Scientist: The target is a CAT RNA binding domain-containing protein from Corynebacterium: MKIVRVLNNNVVLATRDDGGEVVLTGWGLGFGKKAGQPVDKSKVKQVFVPEHGRNVDNMGSLLASLDLDYVDLATNLVDGVAGALIPHPESATVIALADHIQMSIKGRA

The starting nanobody, numbered sequentially along its chain, is: EVQLVESGGGLVQAGESLRLSCAASGSISSIIASGWYRQPPGKQREGVAAIFTFGLPIYAESVKGRFAISKANAKNTVYLQMNSLRPEDTAVYYCKVASVKNQYWGQGTQVTVSS

Folding the sequences together gives this model.
């Protein structure tokens, strides 16, 4: 996979070998990186594939606005509650849940 | 301390309905996800239905159109309405509730559907 754009230190837009665009998250994944460079696969924590016809840049911007701890928490909650029902949860579900958790905690502070 | 108490199980005939309830007996700061699971005799536990705070309910294909999950946030209670019950729905039913920090399981309630 190659980097298309670095969104922040932890979030990059990348192209898979099949030409599909994805958003990758991971601690330090984007640090010191530039477009065109290979992705450090050892730092990739999650791969977010956009739904058909959806804007990958919008998904990337949403993920870049989120603390990865909340993205991890949302992933674990979706898997723990619905993993037996949906083996491959949609990226939109995880992102919406992470955003909801982050807004609930930060909105109280 | 949080405890989940399932109720509403029992013995019914095929085609009948049951409504399961899962009530939290302690204080949960915010429930963000809930689900119902079942363990049929001699089988592994399987998912039945799940609901998130903002999302539409998700159902196993085998119960879609017959079961409905819902919640009453003011009561910290999750429900499973089970209609058109079949003998293959026989199982111990468990609820699961998740907050930001913790996930909780109920103790289970037996549902038996005879022909």
């Amino acid at each position: 996979m190659k980097i298309v754009r670095v969104l922040n230190n932890n979030v990059v837009l990348a192209t898979r070998d099949d030409g599909g665009e994805v958003v990758l998250t991971g601690w330090g994944l984007g640090f010191g990186k530039k477009a065109g460079q290979p992705v450090d696969k050892s730092k990739v924590k999650q791969v977010f594939v956009p739904e058909h016809g959806r804007n990958v840049d919008n998904m990337g911007s949403l993920l870049a606005s989120l603390d990865l701890d909340y993205v991890d928490l949302a992933t674990n909650l979706v898997d723990g509650v619905a993993g037996a029902l949906i083996p491959h949860p949609e990226s939109a579900t995880v992102i919406a849940l992470a955003d909801h958790i982050q807004m609930s905690i930060k909105g109280r502070a | 301390e949080v405890q989940l108490v399932e109720s509403g199980g029992g013995l019914v005939q095929a085609g009948e309905s049951l409504r399961l309830s899962c009530a939290a007996s302690g204080s949960i700061s915010s429930i963000i996800a809930s689900g119902w699971y079942r363990q049929p005799p001699g089988k592994q536990r399987e998912g039945v239905a799940a609901i998130f705070t903002f999302g539409l309910p998700i159902y196993a294909e085998s119960v879609k159109g017959r079961f409905a999950i819902s919640k009453a946030n003011a009561k910290n209670t999750v429900y499973l309405q089970m209609n058109s019950l079949r003998p293959e729905d026989t199982a111990v039913y468990y609820c699961k509730v998740a907050s930001v920090k913790n996930q909780y399981w109920g103790q289970g309630t037996q549902v038996t559907v005879s022909s």

How does it sit?

Colleague: It lies against a largely hydrophobic, helical surface. In CDR1, I32 touches target L77 and I101, and A33 meets target V81. In CDR2, F52 nestles among target V78, V81, A82 and L97, F54 meets target H100, and I58 covers target L85 and I86. CDR3's V100 reaches target I101. Binder Y37 and K96 hydrogen-bond to the target backbone at V81 and G80, respectively. However plausible, all structures and binding effects here are computed, not measured.

Scientist: How does the I32L+T53I mutant bind compared with the starting design?

Colleague: It is predicted to bind more tightly, and becomes the template for further swaps. Binder L32 keeps the contacts with target L77 and I101, while I53 in CDR2 rests against target H100, which threonine only grazes. The added nonpolar surface may help, though neither swap is isolated.

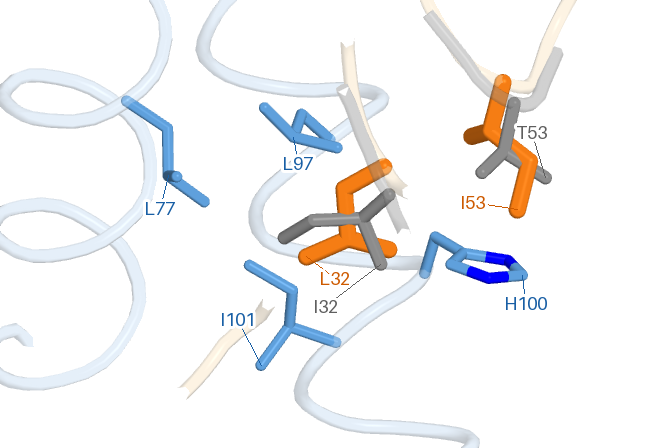
I32L+T53I beside target L77, L97, H100 and I101, with old side chains gray, new ones orange and target residues blue. In every panel, a dashed line is a polar contact in that particular model; only those that persist from model to model count as bonds in the text.

Scientist: Any binding benefit from S34D+G35Y+F52Y?

Colleague: None; it's a large predicted liability. In the template, S34 and G35 skim target V81, and F52 lies against target V78, A82 and T93. The mutant has no reliable placement, so I can only infer that charge, bulk or a hydroxyl suits this greasy patch poorly.

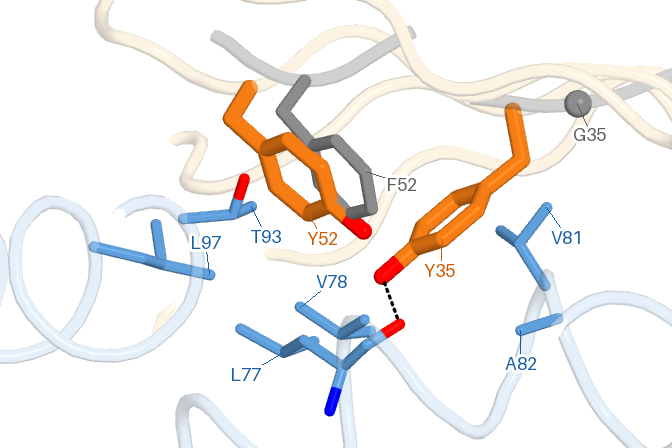
F52Y and G35Y with target L77, V78, V81, A82, T93 and L97.

Scientist: Would dropping I58F+K101R+N102G from the panel mean missing a better binder?

Colleague: No, its predicted binding is about the same, so the template stays. Binder F58 keeps target I86 but loses L85, and the swapped CDR3 positions make no lasting contact. New hydrogen bonds from binder Y37 and Q103 to the target backbone may offset lost packing.

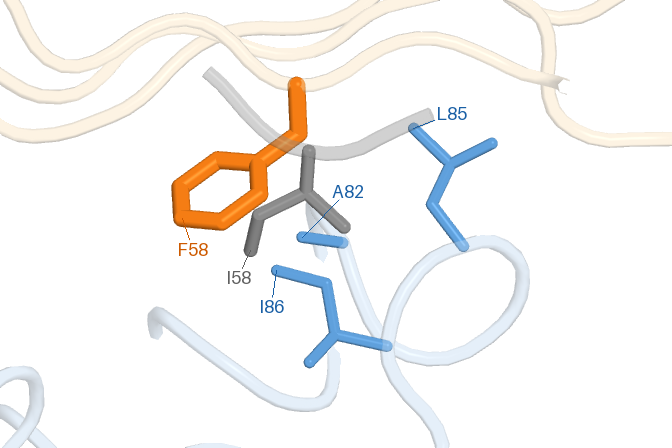
I58F with target A82, L85 and I86.

Scientist: After F54N+I58F+S99T, how well does this binder bind?

Colleague: Better than before, by prediction, and all three swaps enter the template. Binder position 54 trades target A96 and L97 for H100, a plausible partner for polar asparagine. Position 58 trades target L85 for T93, and position 99 loses a faint touch on target L77. Binder L32 also gains target L73, so the credit is hard to assign.

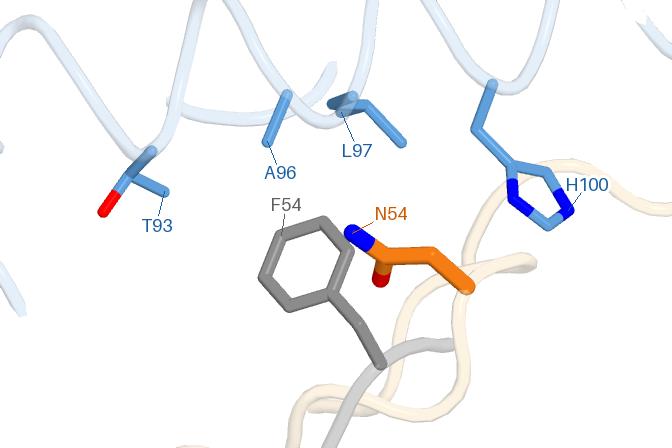
F54N with target T93, A96, L97 and H100.

Scientist: Describe how I53L+F58H binds compared with the template.

Colleague: It is modelled to bind far more weakly. Binder L53 adds target L97, but H58 loses target T93, and binder L32, F52 and N54 each shed some packing. Polar histidine may be a poor partner for target I86, though the reshaped position 53 could also matter.

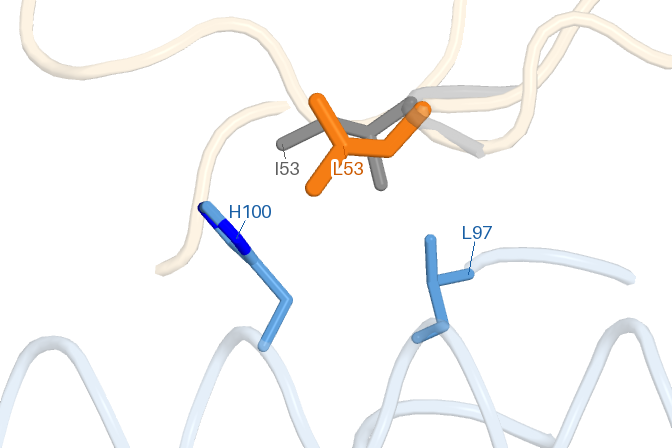
I53L with target L97 and H100, the old binder laid onto the new pose.

Scientist: Does S34N+F52L+F58Y bring any binding benefit?

Colleague: No, it's a predicted liability. Binder L52 merely brushes target L97, where phenylalanine also reaches L77, V78 and A82. Binder Y58 loses target T93, N34 stays marginal, and K96 loses its hydrogen bond. Leucine may be too small for this patch.

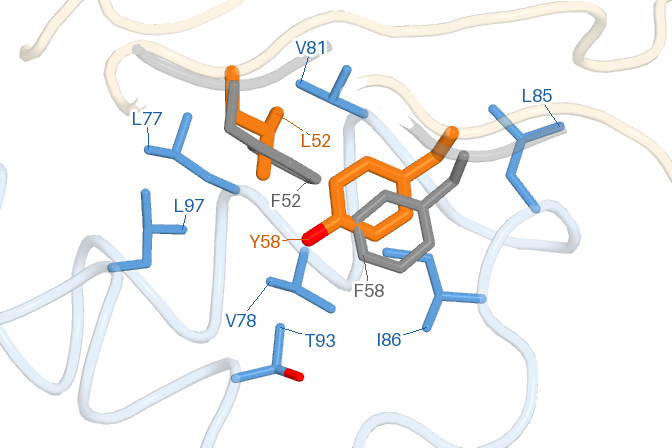
F52L and F58Y with target L77, V78, I86, T93 and L97.

Scientist: If I leave out L32F+F58W, do I miss a better binder?

Colleague: No, predicted binding declines sharply. The template's L32 fits against target L73 and L77, and its F58 against target I86 and T93. Larger side chains might crowd these sites, but there is no dependable pose to confirm it.

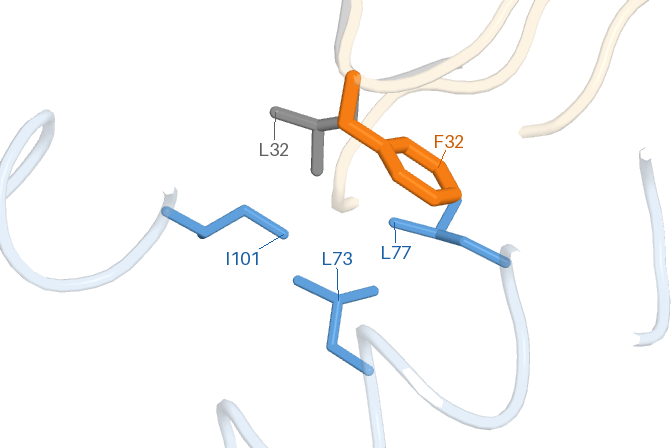
L32F with target L73, L77 and I101, the mutant laid onto the template's pose.

Scientist: With L32G+L56F+Y59H, how well does it bind?

Colleague: Much less well, the prediction says, and its placement is uncertain. Glycine removes the side chain that meets target L73 and L77, a plausible cost. The template's L56 and Y59 only graze target T93 and L85, and what their replacements do is unclear.

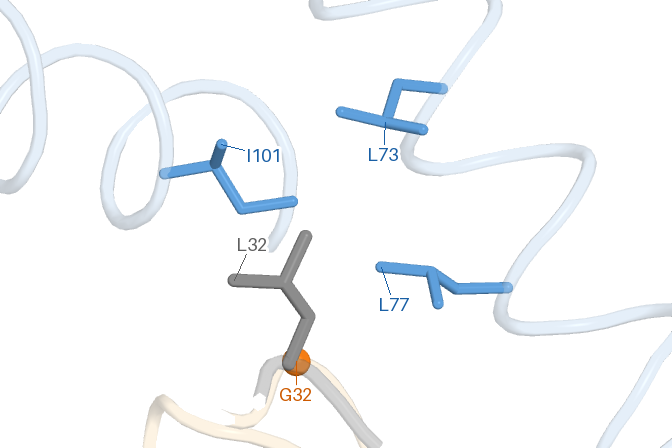
L32G with target L73, L77 and I101.

Scientist: How does I28V+S30I+A98V compare with the template?

Colleague: It is expected to bind more tightly, and becomes the template. In CDR3, V98 presses on target L77, which alanine scarcely reaches. In CDR1, I30 gains target R108, while position 28 stays out of contact. Binder F52 and F58 also pick up target V81 and L85, respectively, suggesting that modest hydrophobic additions make a snugger fit.

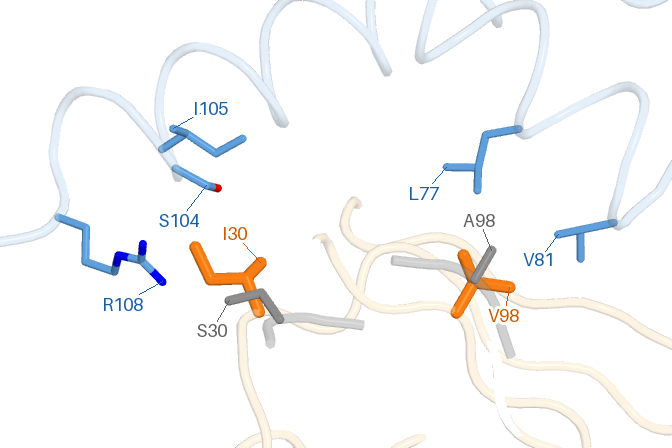
A98V and S30I with target L77, V81, S104, I105 and R108.

Scientist: Any binding benefit from K101R alone?

Colleague: No predicted benefit, no harm, so lysine stays. Both side chains are positive, and neither holds a contact with the target.

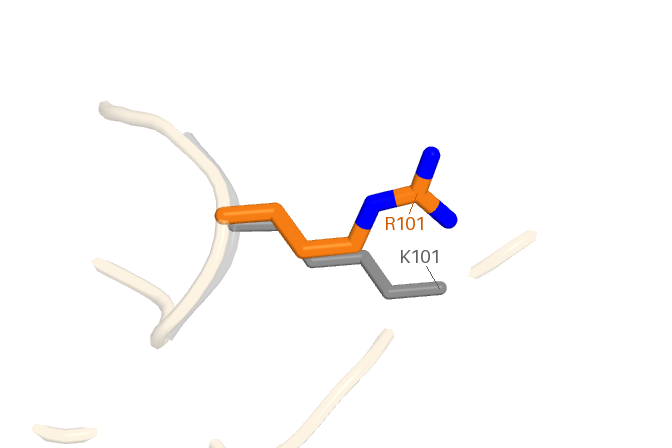
K101R, with no target residue close enough to draw.

Scientist: Would skipping S29G+Q103A cost me a better binder?

Colleague: No, computed binding is about the same, and the template is unchanged. Neither position engages the target steadily before or after, which probably explains the tolerance.

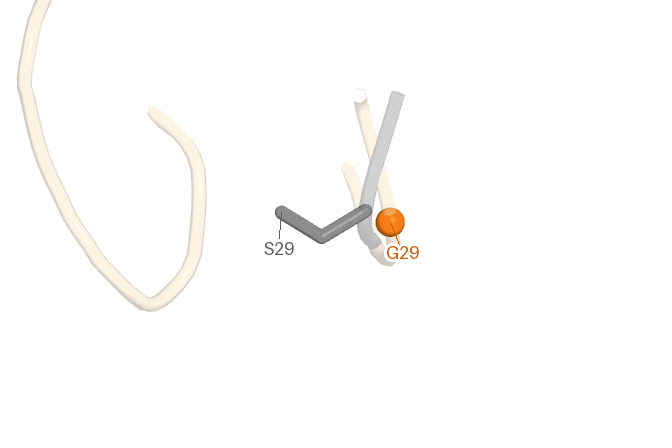
S29G, with no target residue within drawing range.

Scientist: After P57A, how well does it bind?

Colleague: Better than before, as modelled, so the swap joins the template. Neither proline nor alanine makes a lasting target contact, so contacts don't explain it. Removing proline might let CDR2 settle more comfortably.

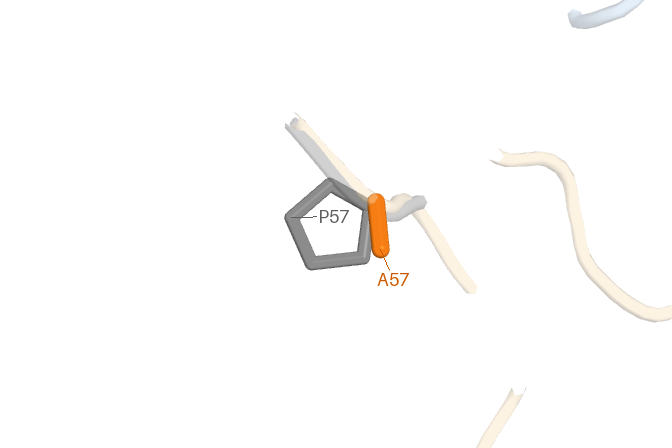
P57A, with no target residue near enough to show.

Scientist: Describe how N54D+Y59W+V98A binds relative to the template.

Colleague: It is predicted to bind more weakly. Binder D54 keeps target H100 but loses L97, A98 falls back to grazing target L77, and position 59 still only skims target L85. Lost packing or the new negative charge could be responsible.

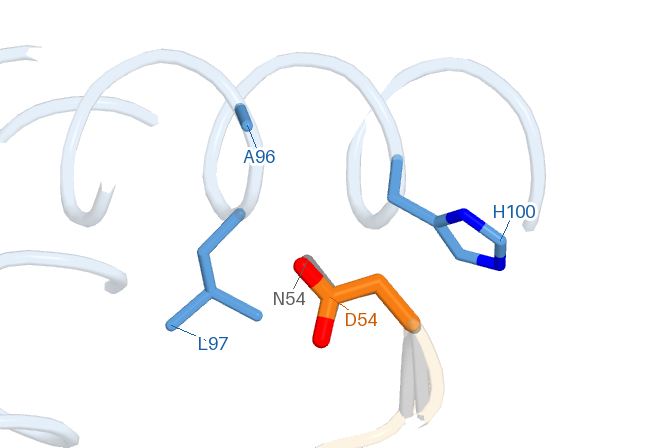
N54D with target A96, L97 and H100.

Scientist: Is there any benefit from L32V+L56M+Y59F?

Colleague: None; predicted binding suffers. The binder's shorter V32 loses target L73, and K96's hydrogen bond disappears. Binder M56 gains packing on target T93 as F58 loses it, while F59 remains peripheral. Reduced reach at position 32 is one possible cause.

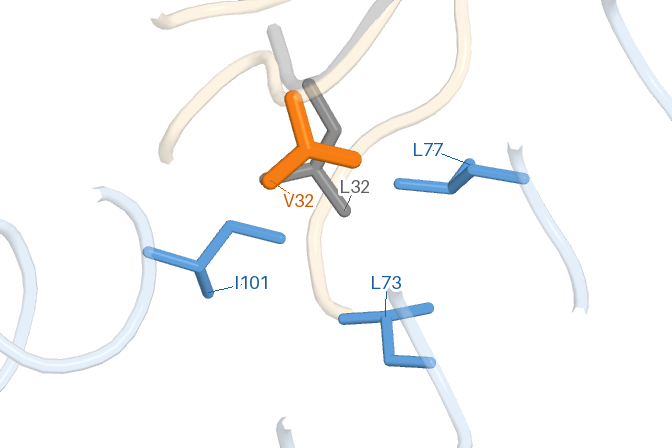
L32V with target L73, L77 and I101.

Scientist: Would dropping F52W+I53P+F58S mean missing a better binder?

Colleague: No, modelled binding falls steeply, and the pose shifts. Binder W52 trades target L97 for P89, P53 picks up target L97, and S58 only brushes target I86 and P87. Serine gives up phenylalanine's broad hydrophobic cover, while tryptophan and proline may distort the loop.

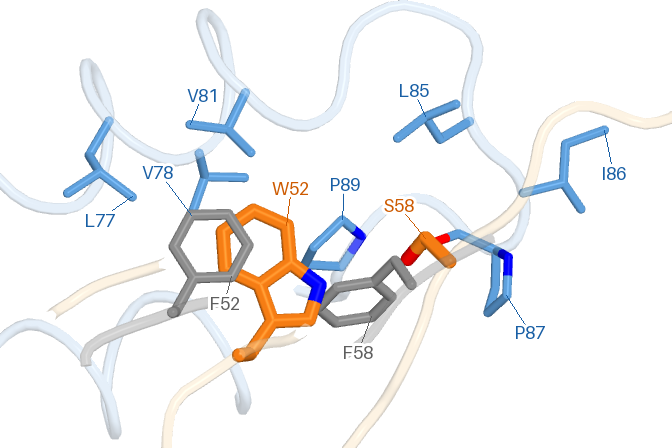
F52W and F58S with target L77, V78, V81, L85, I86, P87 and P89.

Scientist: After F52L alone, how well does it bind?

Colleague: Less well, by prediction. Leucine keeps target L97 but loses L77, V78, V81 and A82. Binder F58 also loses target T93, and K96 its hydrogen bond. With the swap isolated, the ring appears to matter both for covering this patch and for seating the binder.

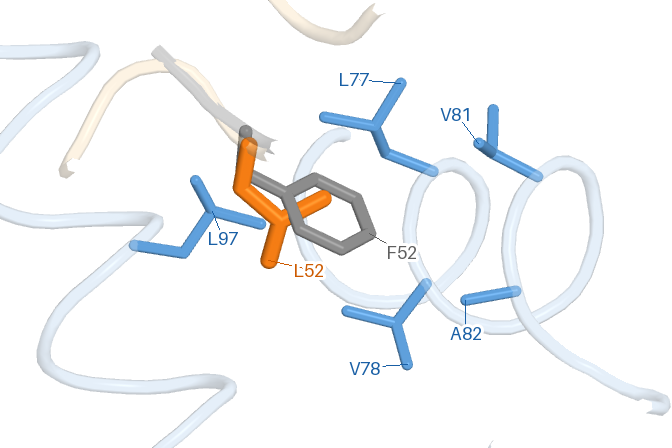
F52L with target L77, V78, V81, A82 and L97.

Scientist: How does L32I+A50D+L56F bind compared with the template?

Colleague: Far more weakly, as computed. Binder I32 keeps leucine's partners, and F56 gains packing on target T93 and A96. But D50 in CDR2 pushes a carboxylate against target V81 and L85, which alanine only grazes. Burying that charge is a likely cost, though it isn't isolated.

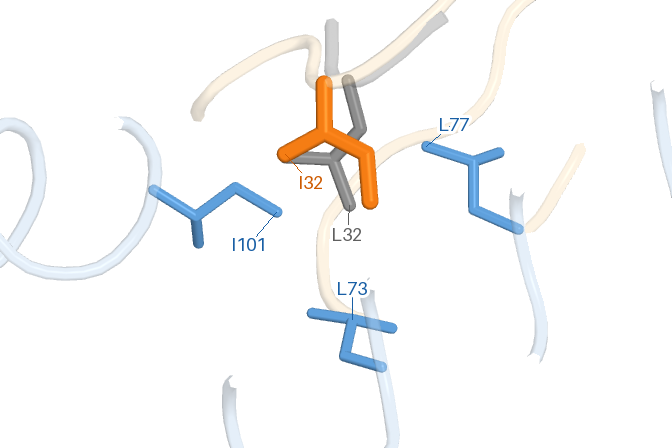
L32I with target L73, L77 and I101.

Scientist: Which design comes out best overall?

Colleague: The template carrying I28V+S30I+I32L+T53I+F54N+P57A+I58F+A98V+S99T, which has a confidently modelled interface and is predicted to bind far better than the start: EVQLVESGGGLVQAGESLRLSCAASGSVSIILASGWYRQPPGKQREGVAAIFINGLAFYAESVKGRFAISKANAKNTVYLQMNSLRPEDTAVYYCKVVTVKNQYWGQGTQVTVSS

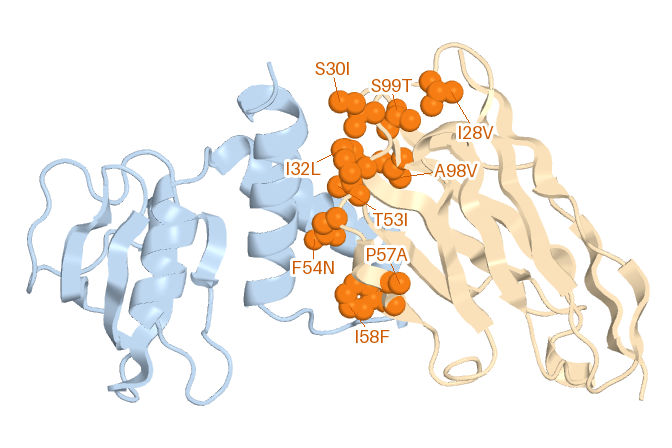
The final complex, target pale blue and binder pale orange, with side chains that differ from the start as orange spheres.

Scientist: So what does this target want from a binder?

Colleague: The predictions favor well-sized hydrophobic side chains. Binder F52 has the clearest support, spanning target L77, V78, V81, A82 and L97. Around it, L32 covers target L73, L77 and I101, F58 covers target L85, I86 and T93, and small nonpolar A33 and V98 meet target L77. Binder I53 and neutral, polar N54 share target H100, V100 touches target I105, and Y37 and K96 hydrogen-bond to the target backbone. Alanine is favored over proline at binder position 57.

They disfavor shrinking binder F52 to leucine. More tentatively, since those swaps come in combinations, they argue against enlarging position 52, resizing position 32, replacing F58, or putting acidic side chains against the target's hydrophobic face.